Engineer: The target is a winged helix DNA-binding domain-containing protein from Mycosphaerellaceae.

Target sequence: MSAASTNAQRLGIAQSTLQSANSTLTPRPTSSGIPATLQPLPPQHQVPHDPIIDIIPHPRLRFNVLRAIAAQQIDAAAISRDLRASGAMENLQGQWQRGGLVVWSSPEQLASWELSAAFVLKWSFLLQGCEDFLQATNAWRSRRGERLFPQSINSTR

Starting binder: MSFEEIRKQINPEFLELVKEHAEEYKELFEELLEKLEEIGDEDDKFMIKYAKFMIKVIEKIMQ

Folding the sequences together gives this model.
Amino acid sequence: MSAASTNAQRLGIAQSTLQSANSTLTPRPTSSGIPATLQPLPPQHQVPHDPIIDIIPHPRLRFNVLRAIAAQQIDAAAISRDLRASGAMENLQGQWQRGGLVVWSSPEQLASWELSAAFVLKWSFLLQGCEDFLQATNAWRSRRGERLFPQSINSTR
Amino acid sequence: MSFEEIRKQINPEFLELVKEHAEEYKELFEELLEKLEEIGDEDDKFMIKYAKFMIKVIEKIMQ
């Protein structure tokens, strides 16, 4: 949770809010001081959701999740459980990650994050337009000699 | 999660990617299945079913 707490502080999300209920993100008068990767999107202010979604430094993924929840295409509790999986958002040396996101360094930078294999394979349809996140993921997997996730021929520059 | 719920979640774009890289995705799902079965957590039952289902789908693609 330390990566989540760090990003929550930048967004003005109270730690008690981060750990508890379904809510909407309170609009701020100014976005100054919020990294581009964390800039809130309109659905975050409009659709009740788990605040763990707000702290992911990837606008497209946040949008895809919120859209799917609003359209009742996914179970909100199921994705919240996976995003909050034990050890998610933390550096887990030597441990296979079951279902969340892993953070290795500066939590506001996409390059610091890795999608777990369980997340990629289970929630693959939410990763449309998230090729840069998969590239960041494969960079970490390559450093460990692990199998890489194939990407679309037309998905990269 | 039921078979129909799983099938509804198969994105056509993901399915096209899987078709293009069938062997690689089969290996990824097999690795996932092996890890989940090794852990043996009851909370992973739906993910195990999904992995088994996707492996069968991929095997049919490879025919």
């Amino acid at each position: 949770m330390s990566a989540a707490s760090t990003n929550a502080q930048r967004l003005g999300i109270a730690q008690s809010t981060l750990q508890s209920a379904n809510s909407t993100l309170t609009p701020r008068p100014t976005s100054s001081g919020i990294p581009a990767t964390l800039q809130p999107l309109p659905p975050q202010h409009q659709v009740p959701h788990d605040p763990i979604i707000d702290i992911i430094p990837h606008p497209r993924l946040r949008f895809n999740v919120l859209r799917a929840i609003a359209a009742q295409q996914i179970d909100a509790a199921a994705i919240s459980r996976d995003l909050r999986a034990s050890g998610a958002m933390e550096n887990l040396q030597g441990q296979w990650q079951r279902g969340g996101l892993v953070v290795w360094s500066s939590p506001e930078q996409l390059a610091s994050w890795e999608l777990s294999a369980a997340f990629v394979l289970k929630w693959s349809f939410l990763l449309q337009g998230c090729e840069d996140f998969l590239q960041a993921t494969n960079a970490w997997r390559s450093r460990r000699g692990e199998r890489l996730f194939p990407q679309s021929i037309n998905s990269t520059r | 999660m039921s078979f129909e719920e799983i099938r509804k979640q198969i994105n056509p774009e993901f399915l096209e990617l899987v078709k293009e890289h069938a062997e690689e995705y089969k290996e990824l799902f097999e690795e996932l299945l092996e890890k989940l079965e090794e852990i043996g957590d009851e909370d992973d039952k739906f993910m195990i079913k999904y992995a088994k289902f996707m492996i069968k789908v991929i095997e049919k693609i490879m025919q």

Analyst: Every structure and outcome here is computed by prediction, and none is measured in a laboratory.

Engineer: Does Asn11→Val/Leu17→Phe/Glu24→Val in the binder help or hurt?

Analyst: Neither, in the prediction, so the starting design stays. Val11 loses the contact with target Phe125, Phe17 trades target Gln151 for Ile153, and Val24 still meets target Pro150. Binder Glu13 also loses its hydrogen bond to target Gln128.

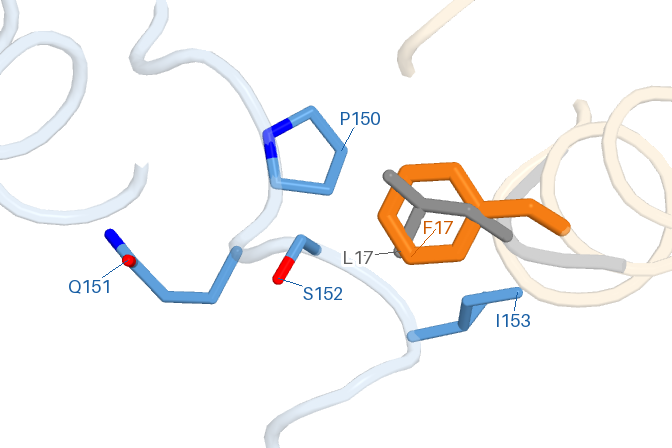
Leu17→Phe near target Pro150, Gln151, Ser152 and Ile153, with the old side chain gray, the new one orange and the target blue. Each close-up shows one of several predicted models, with close polar atoms joined by dashes; the discussion ignores those that don't recur across predictions.

Engineer: How does Tyr50→Gln alter recognition of the target?

Analyst: Predicted recognition worsens sharply, with no reliable placement of the binder. Tyr50, in helix 4, hydrogen-bonds to the backbone of target Leu121. Glutamine can donate a hydrogen bond too, but probably lacks the reach and rigidity.

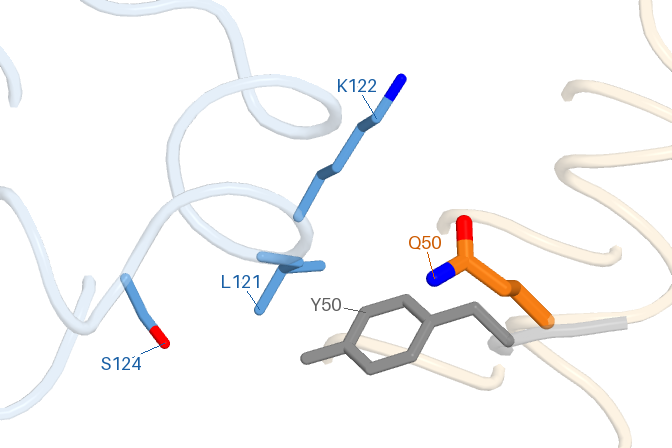
Tyr50→Gln near target Leu121, Lys122 and Ser124.

Engineer: How would affinity compare with Phe29→Lys/Met47→Lys/Tyr50→Arg?

Analyst: Predicted affinity is far lower, and the docking is uncertain. Phe29 covers target Leu121, while Met47 lies against target Ala118 and Lys122. Three positive charges probably suit this greasy, lysine-flanked patch poorly.

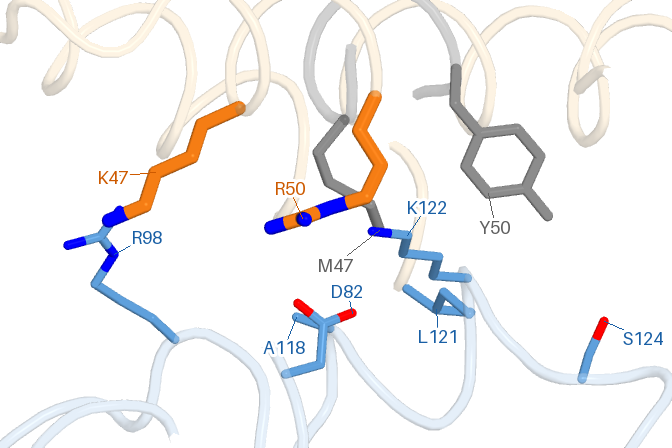
Met47→Lys/Tyr50→Arg laid onto the earlier pose, near target Ala118, Leu121 and Lys122.

Engineer: Does Tyr25→Lys/Ile39→Lys help or hurt?

Analyst: It is predicted to hurt badly, leaving no dependable binding mode. In helix 3, Tyr25 touches target Leu121 and Pro150 and hydrogen-bonds to the proline's backbone, while Ile39 rests on target Trp96 and Arg98. Losing the ring or putting a positive charge beside arginine could each be costly.

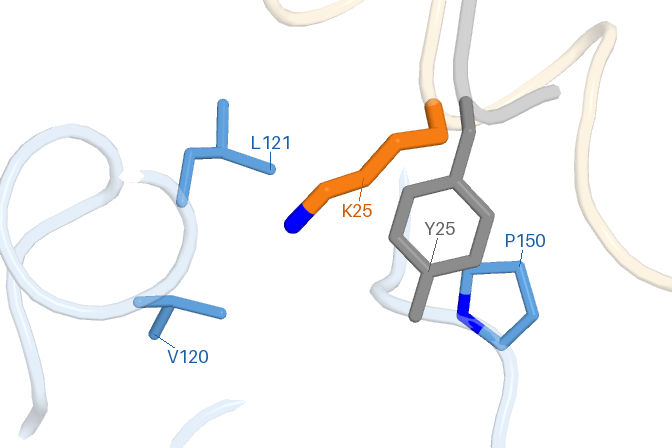
Tyr25→Lys laid onto the earlier pose, near target Val120, Leu121 and Pro150.

Engineer: What does Tyr25→His alone do to recognition?

Analyst: Modelled recognition is much worse, again without a settled pose. Histidine is aromatic but shorter and more polar, so it may be unable to both cover target Leu121 and reach the Pro150 backbone.

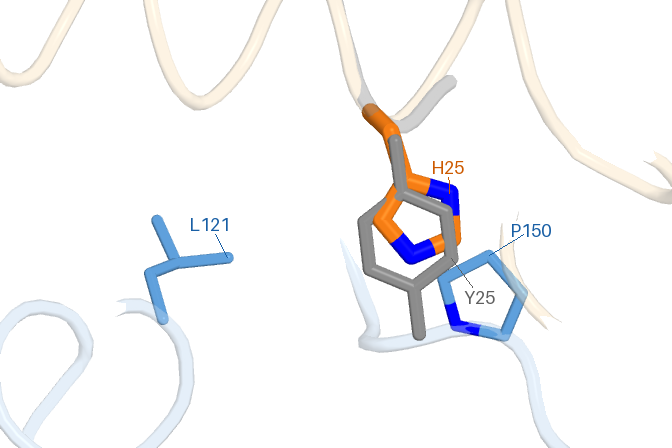
Tyr25→His laid onto the earlier pose, near target Leu121 and Pro150.

Engineer: Imagine a version differing only by Asn11→His/Glu27→Asp. How does its affinity compare?

Analyst: Predicted affinity is higher, and this becomes the best design so far. His11, in a loop, still meets target Phe125, and Asp27 keeps the salt bridge to target Arg147. An imidazole may suit phenylalanine better than an amide does, but unchanged partners leave the gain unexplained.

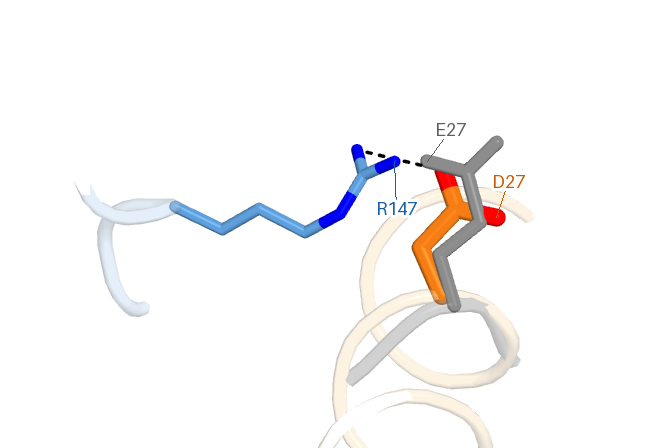
Glu27→Asp beside target Arg147.

Engineer: On that design, does Lys35→Tyr/Asp41→Tyr help or hurt?

Analyst: It hurts greatly in the prediction. Tyr35 keeps target Trp96 and adds Gln97, but Tyr41 only leans on target Arg98, where aspartate forms a salt bridge. Binder Asp44 loses its bridge to that arginine too, suggesting that extra packing cannot replace the charge pairing.

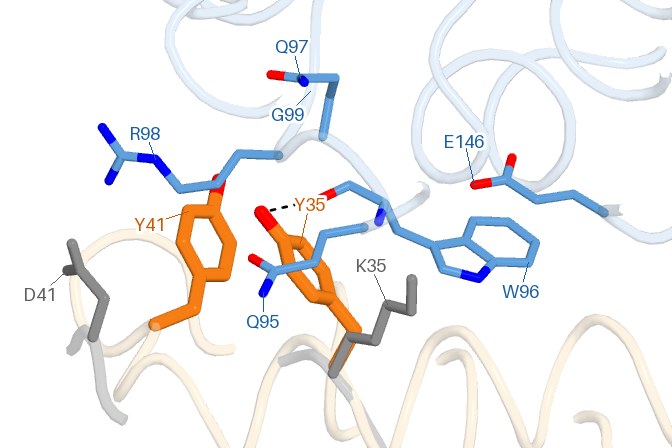
Lys35→Tyr/Asp41→Tyr near target Trp96, Gln97 and Arg98.

Engineer: How does Gln9→Asn/Tyr50→Phe alter recognition?

Analyst: Computed recognition falls steeply. Gln9, in helix 1, only brushes target Lys122 and Trp123, and Asn9 has no lasting contact. Phe50 lacks the hydroxyl that bonds to the target's Leu121 backbone and merely grazes that residue. The hydroxyl may matter, though this pair does not isolate it.

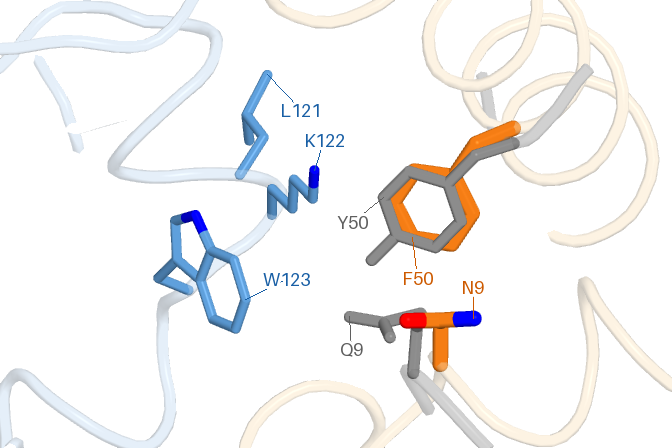
Gln9→Asn/Tyr50→Phe near target Leu121, Lys122 and Trp123.

Engineer: How would affinity compare with Glu13→Ser/Tyr25→His?

Analyst: It is expected to be far lower, with no trustworthy pose. Glu13, in helix 2, just skims target Gln128, whereas Tyr25 sits against target Leu121 and Pro150. His25 is already damaging alone, so this says little about serine.

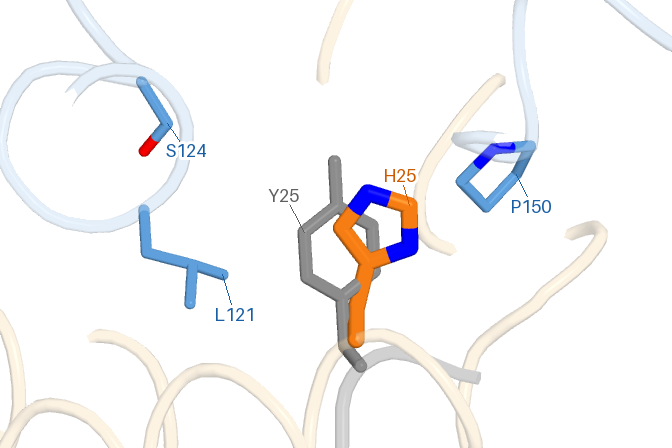
Tyr25→His near target Leu121, Ser124 and Pro150.

Engineer: Does Glu13→Leu help or hurt?

Analyst: It is predicted to hurt severely, and the binder's placement becomes uncertain. Glutamate's faint contact with target Gln128 does not explain so large a loss.

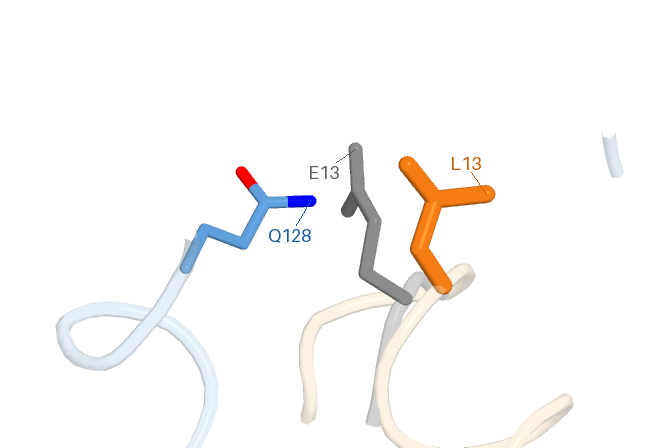
Glu13→Leu laid onto the earlier pose, near target Gln128.

Engineer: What does Lys49→Leu do to recognition?

Analyst: Predicted recognition improves, making this the best design so far. Neither side chain holds a contact with the target, and binder Asp41 even loses its packing against target Arg98. Leucine might stabilize helix 4, but the contacts offer no explanation.

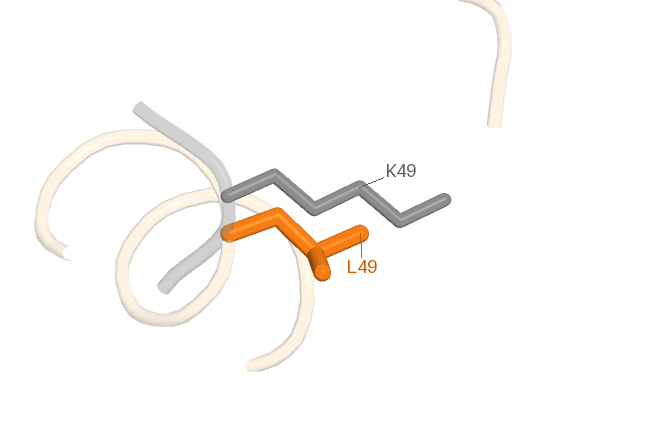
Lys49→Leu, with no target residue close enough to be drawn.

Engineer: Now add Gln9→Glu/Phe14→Leu/His21→Arg. How does affinity compare?

Analyst: Predicted affinity is higher, and this is now the best design so far. Gln9 hydrogen-bonds to the target's Lys122 backbone, whereas Glu9 forms salt bridges with target Arg81 and Lys122, despite the like charge of nearby Asp82. Position 14 shifts from target Ser124 to Lys122 and Phe125. His21 rests on target Pro150, whereas the longer Arg21 hydrogen-bonds to the target's Ser152 side chain and the backbone of Ser152 and Ser155.

Elsewhere, binder His11 gains target Trp123 and binder Glu13 bonds to target Gln73, while binder Tyr25 and Asp27 release target Pro150 and Arg147, respectively. The new polar contacts plausibly outweigh the losses, but no single replacement can take the credit.

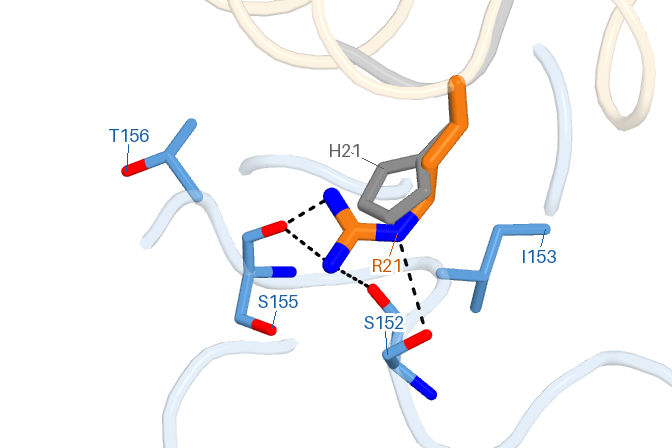
His21→Arg, with the old binder laid onto the new pose, near target Ser152, Ile153, Ser155 and Thr156.

Engineer: From there, does Leu32→His/Lys35→Tyr help or hurt?

Analyst: It hurts heavily in the prediction, and the binder docks differently. Leu32 nestles among target Trp96, Ala118 and Leu121, with Lys35 also on Trp96. His32 instead meets target Ser124 and Phe125, and Tyr35 reaches target Gln128, Gly129 and Glu131. A polar ring may fit leucine's hydrophobic site poorly, though both replacements could contribute.

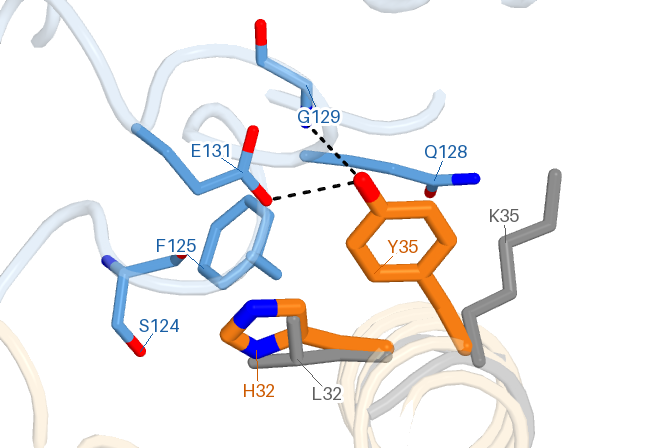
Leu32→His/Lys35→Tyr, with the old binder laid onto the new pose, near target Ser124, Phe125, Gln128 and Glu131.

Engineer: How does Glu9→Gln/Met47→Asp alter recognition?

Analyst: Modelled recognition is far worse. Neutral Gln9 loses the salt bridges to target Arg81 and Lys122, and the short, charged Asp47 scarcely reaches target Ala118, which methionine covers. Binder Asp27 regains target Arg147, apparently without compensating. Earlier designs tolerate Gln9, so Asp47 may bear much of the cost.

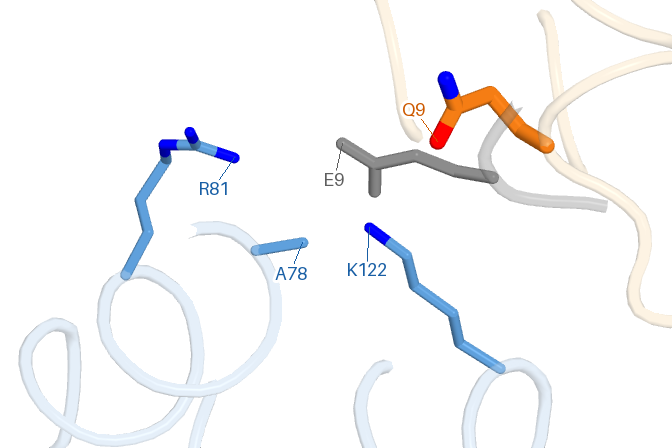
Glu9→Gln near target Ala78, Arg81 and Lys122.

Engineer: How would affinity compare with Glu13→His/Leu17→Ser/Tyr50→Gln?

Analyst: Predicted affinity is much lower, with no convincing pose. Glu13 bonds to target Gln73, Leu17 spans target Ser124, Phe125 and Asn154 through Thr156, and Tyr50 now lies against target Lys122. Serine probably leaves a gap, but Gln50 alone is already harmful in the starting design.

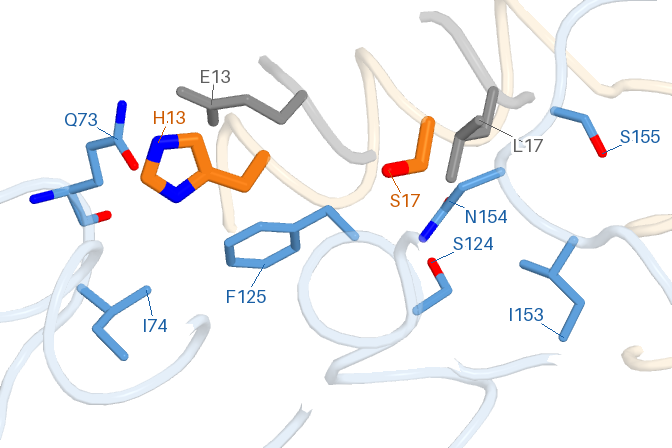
Glu13→His/Leu17→Ser near target Gln73, Ser124, Phe125 and Asn154.

Engineer: Does Phe29→His help or hurt?

Analyst: It is predicted to hurt badly, leaving the docking unresolved. Phe29, in helix 3, presses on target Leu121, and a more polar ring likely makes a poor partner for leucine.

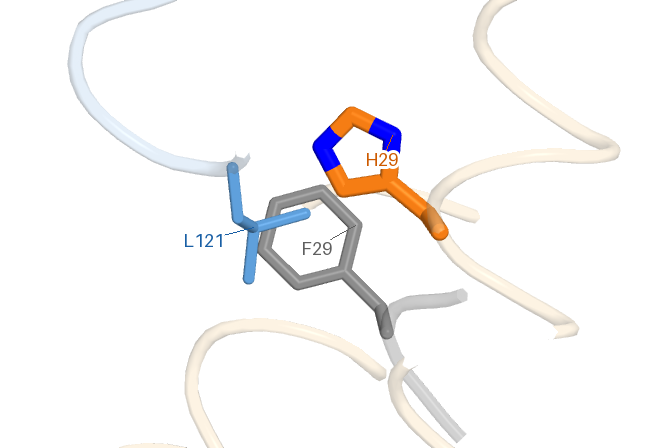
Phe29→His beside target Leu121.

Engineer: And how does Phe29→Thr alter recognition?

Analyst: Computed recognition drops sharply. Thr29 still touches target Leu121, and binder His11 gains target Ile74, but binder Glu13 stops packing on target Gln73 and binder Arg21 loses its bond to target Ser155. Together with histidine, this suggests the position needs hydrophobic bulk, perhaps also to support the binder's fold.

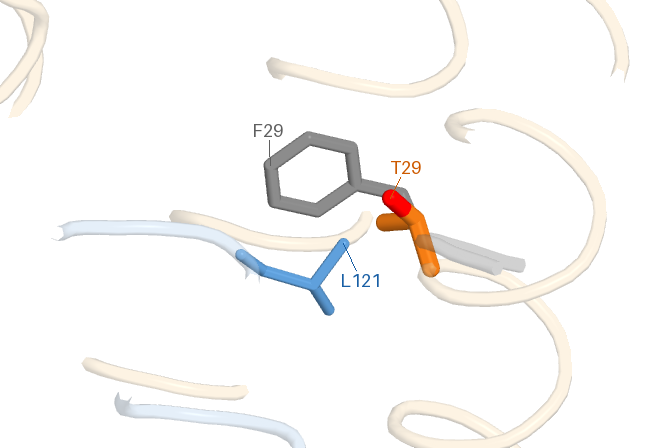
Phe29→Thr beside target Leu121.

Engineer: How would affinity compare with Leu17→Tyr/Leu28→Met/Asp44→Glu?

Analyst: It is expected to be far lower, with no reliable pose. Leu17 fits between target Phe125 and the loop around Ser155, Leu28 meets target Leu121, Arg147 and Phe149, and Asp44 pairs with target Arg98. Longer side chains may crowd these sites, though their effects cannot be separated.

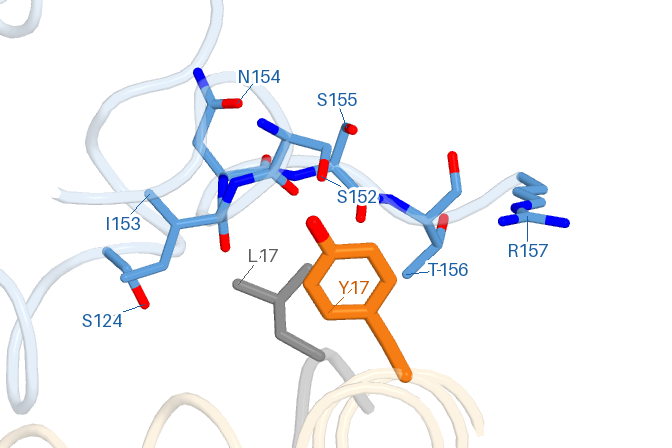
Leu17→Tyr laid onto the earlier pose, near target Ser124, Asn154, Ser155 and Thr156.

Engineer: Does Leu28→Lys/Leu32→Met/Lys35→Ile help or hurt?

Analyst: It hurts greatly in the prediction, and no clear pose emerges. These helix 3 positions line the target surface from Phe149 past Leu121 to Trp96. Lys28 would bring a positive charge near target Arg147 and into hydrophobic packing, a plausible cause that this trial does not isolate.

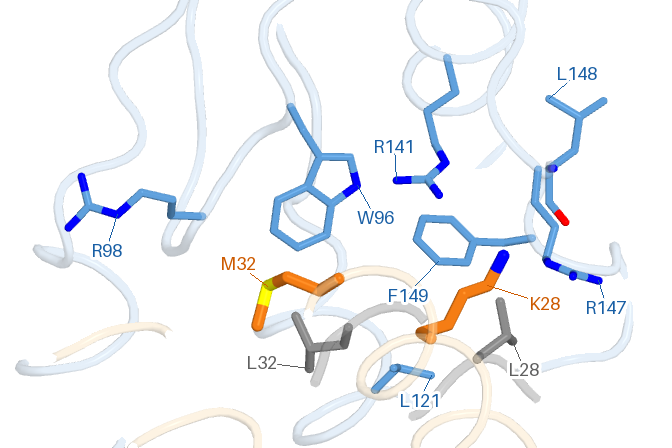
Leu28→Lys/Leu32→Met laid onto the earlier pose, near target Trp96, Leu121, Arg147 and Phe149.

Engineer: Which design is best overall?

Analyst: The one carrying Gln9→Glu/Asn11→His/Phe14→Leu/His21→Arg/Glu27→Asp/Lys49→Leu. It is predicted to be far better than the start, with a confidently modelled interface.

Final binder: MSFEEIRKEIHPELLELVKERAEEYKDLFEELLEKLEEIGDEDDKFMILYAKFMIKVIEKIMQ

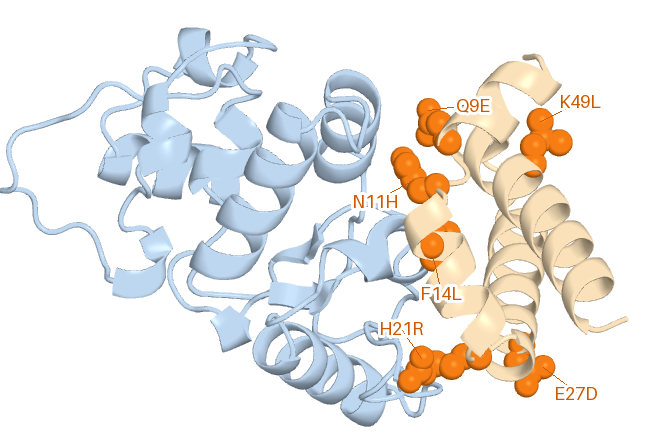
The whole final complex, with the target pale blue, the binder pale orange and side chains that differ from the start as orange spheres.

Engineer: What does this target want from a binder?

Analyst: The predictions favor a hydrophobic center, with binder Tyr25, Leu28, Phe29 and Leu32 around target Leu121. Single replacements support keeping tyrosine at 25 and 50, phenylalanine at 29 and glutamate at 13. Binder Leu14 and Leu17 cover target Phe125, and binder Met47 covers target Ala118.

Around that center, the predictions favor acids facing the target's positive charges: binder Glu9 at Arg81 and Lys122, Glu31 at Arg141, and Asp41 and Asp44 at Arg98. Binder Arg21 supplies hydrogen bonds to the target loop at Ser152 and Ser155, although support for these polar contacts comes from combined replacements or the modelled structure alone. Leucine is favored at binder position 49, away from the interface. The changes to avoid are smaller, polar or charged side chains in the hydrophobic center, and giving up salt bridges to target Arg98 for extra packing.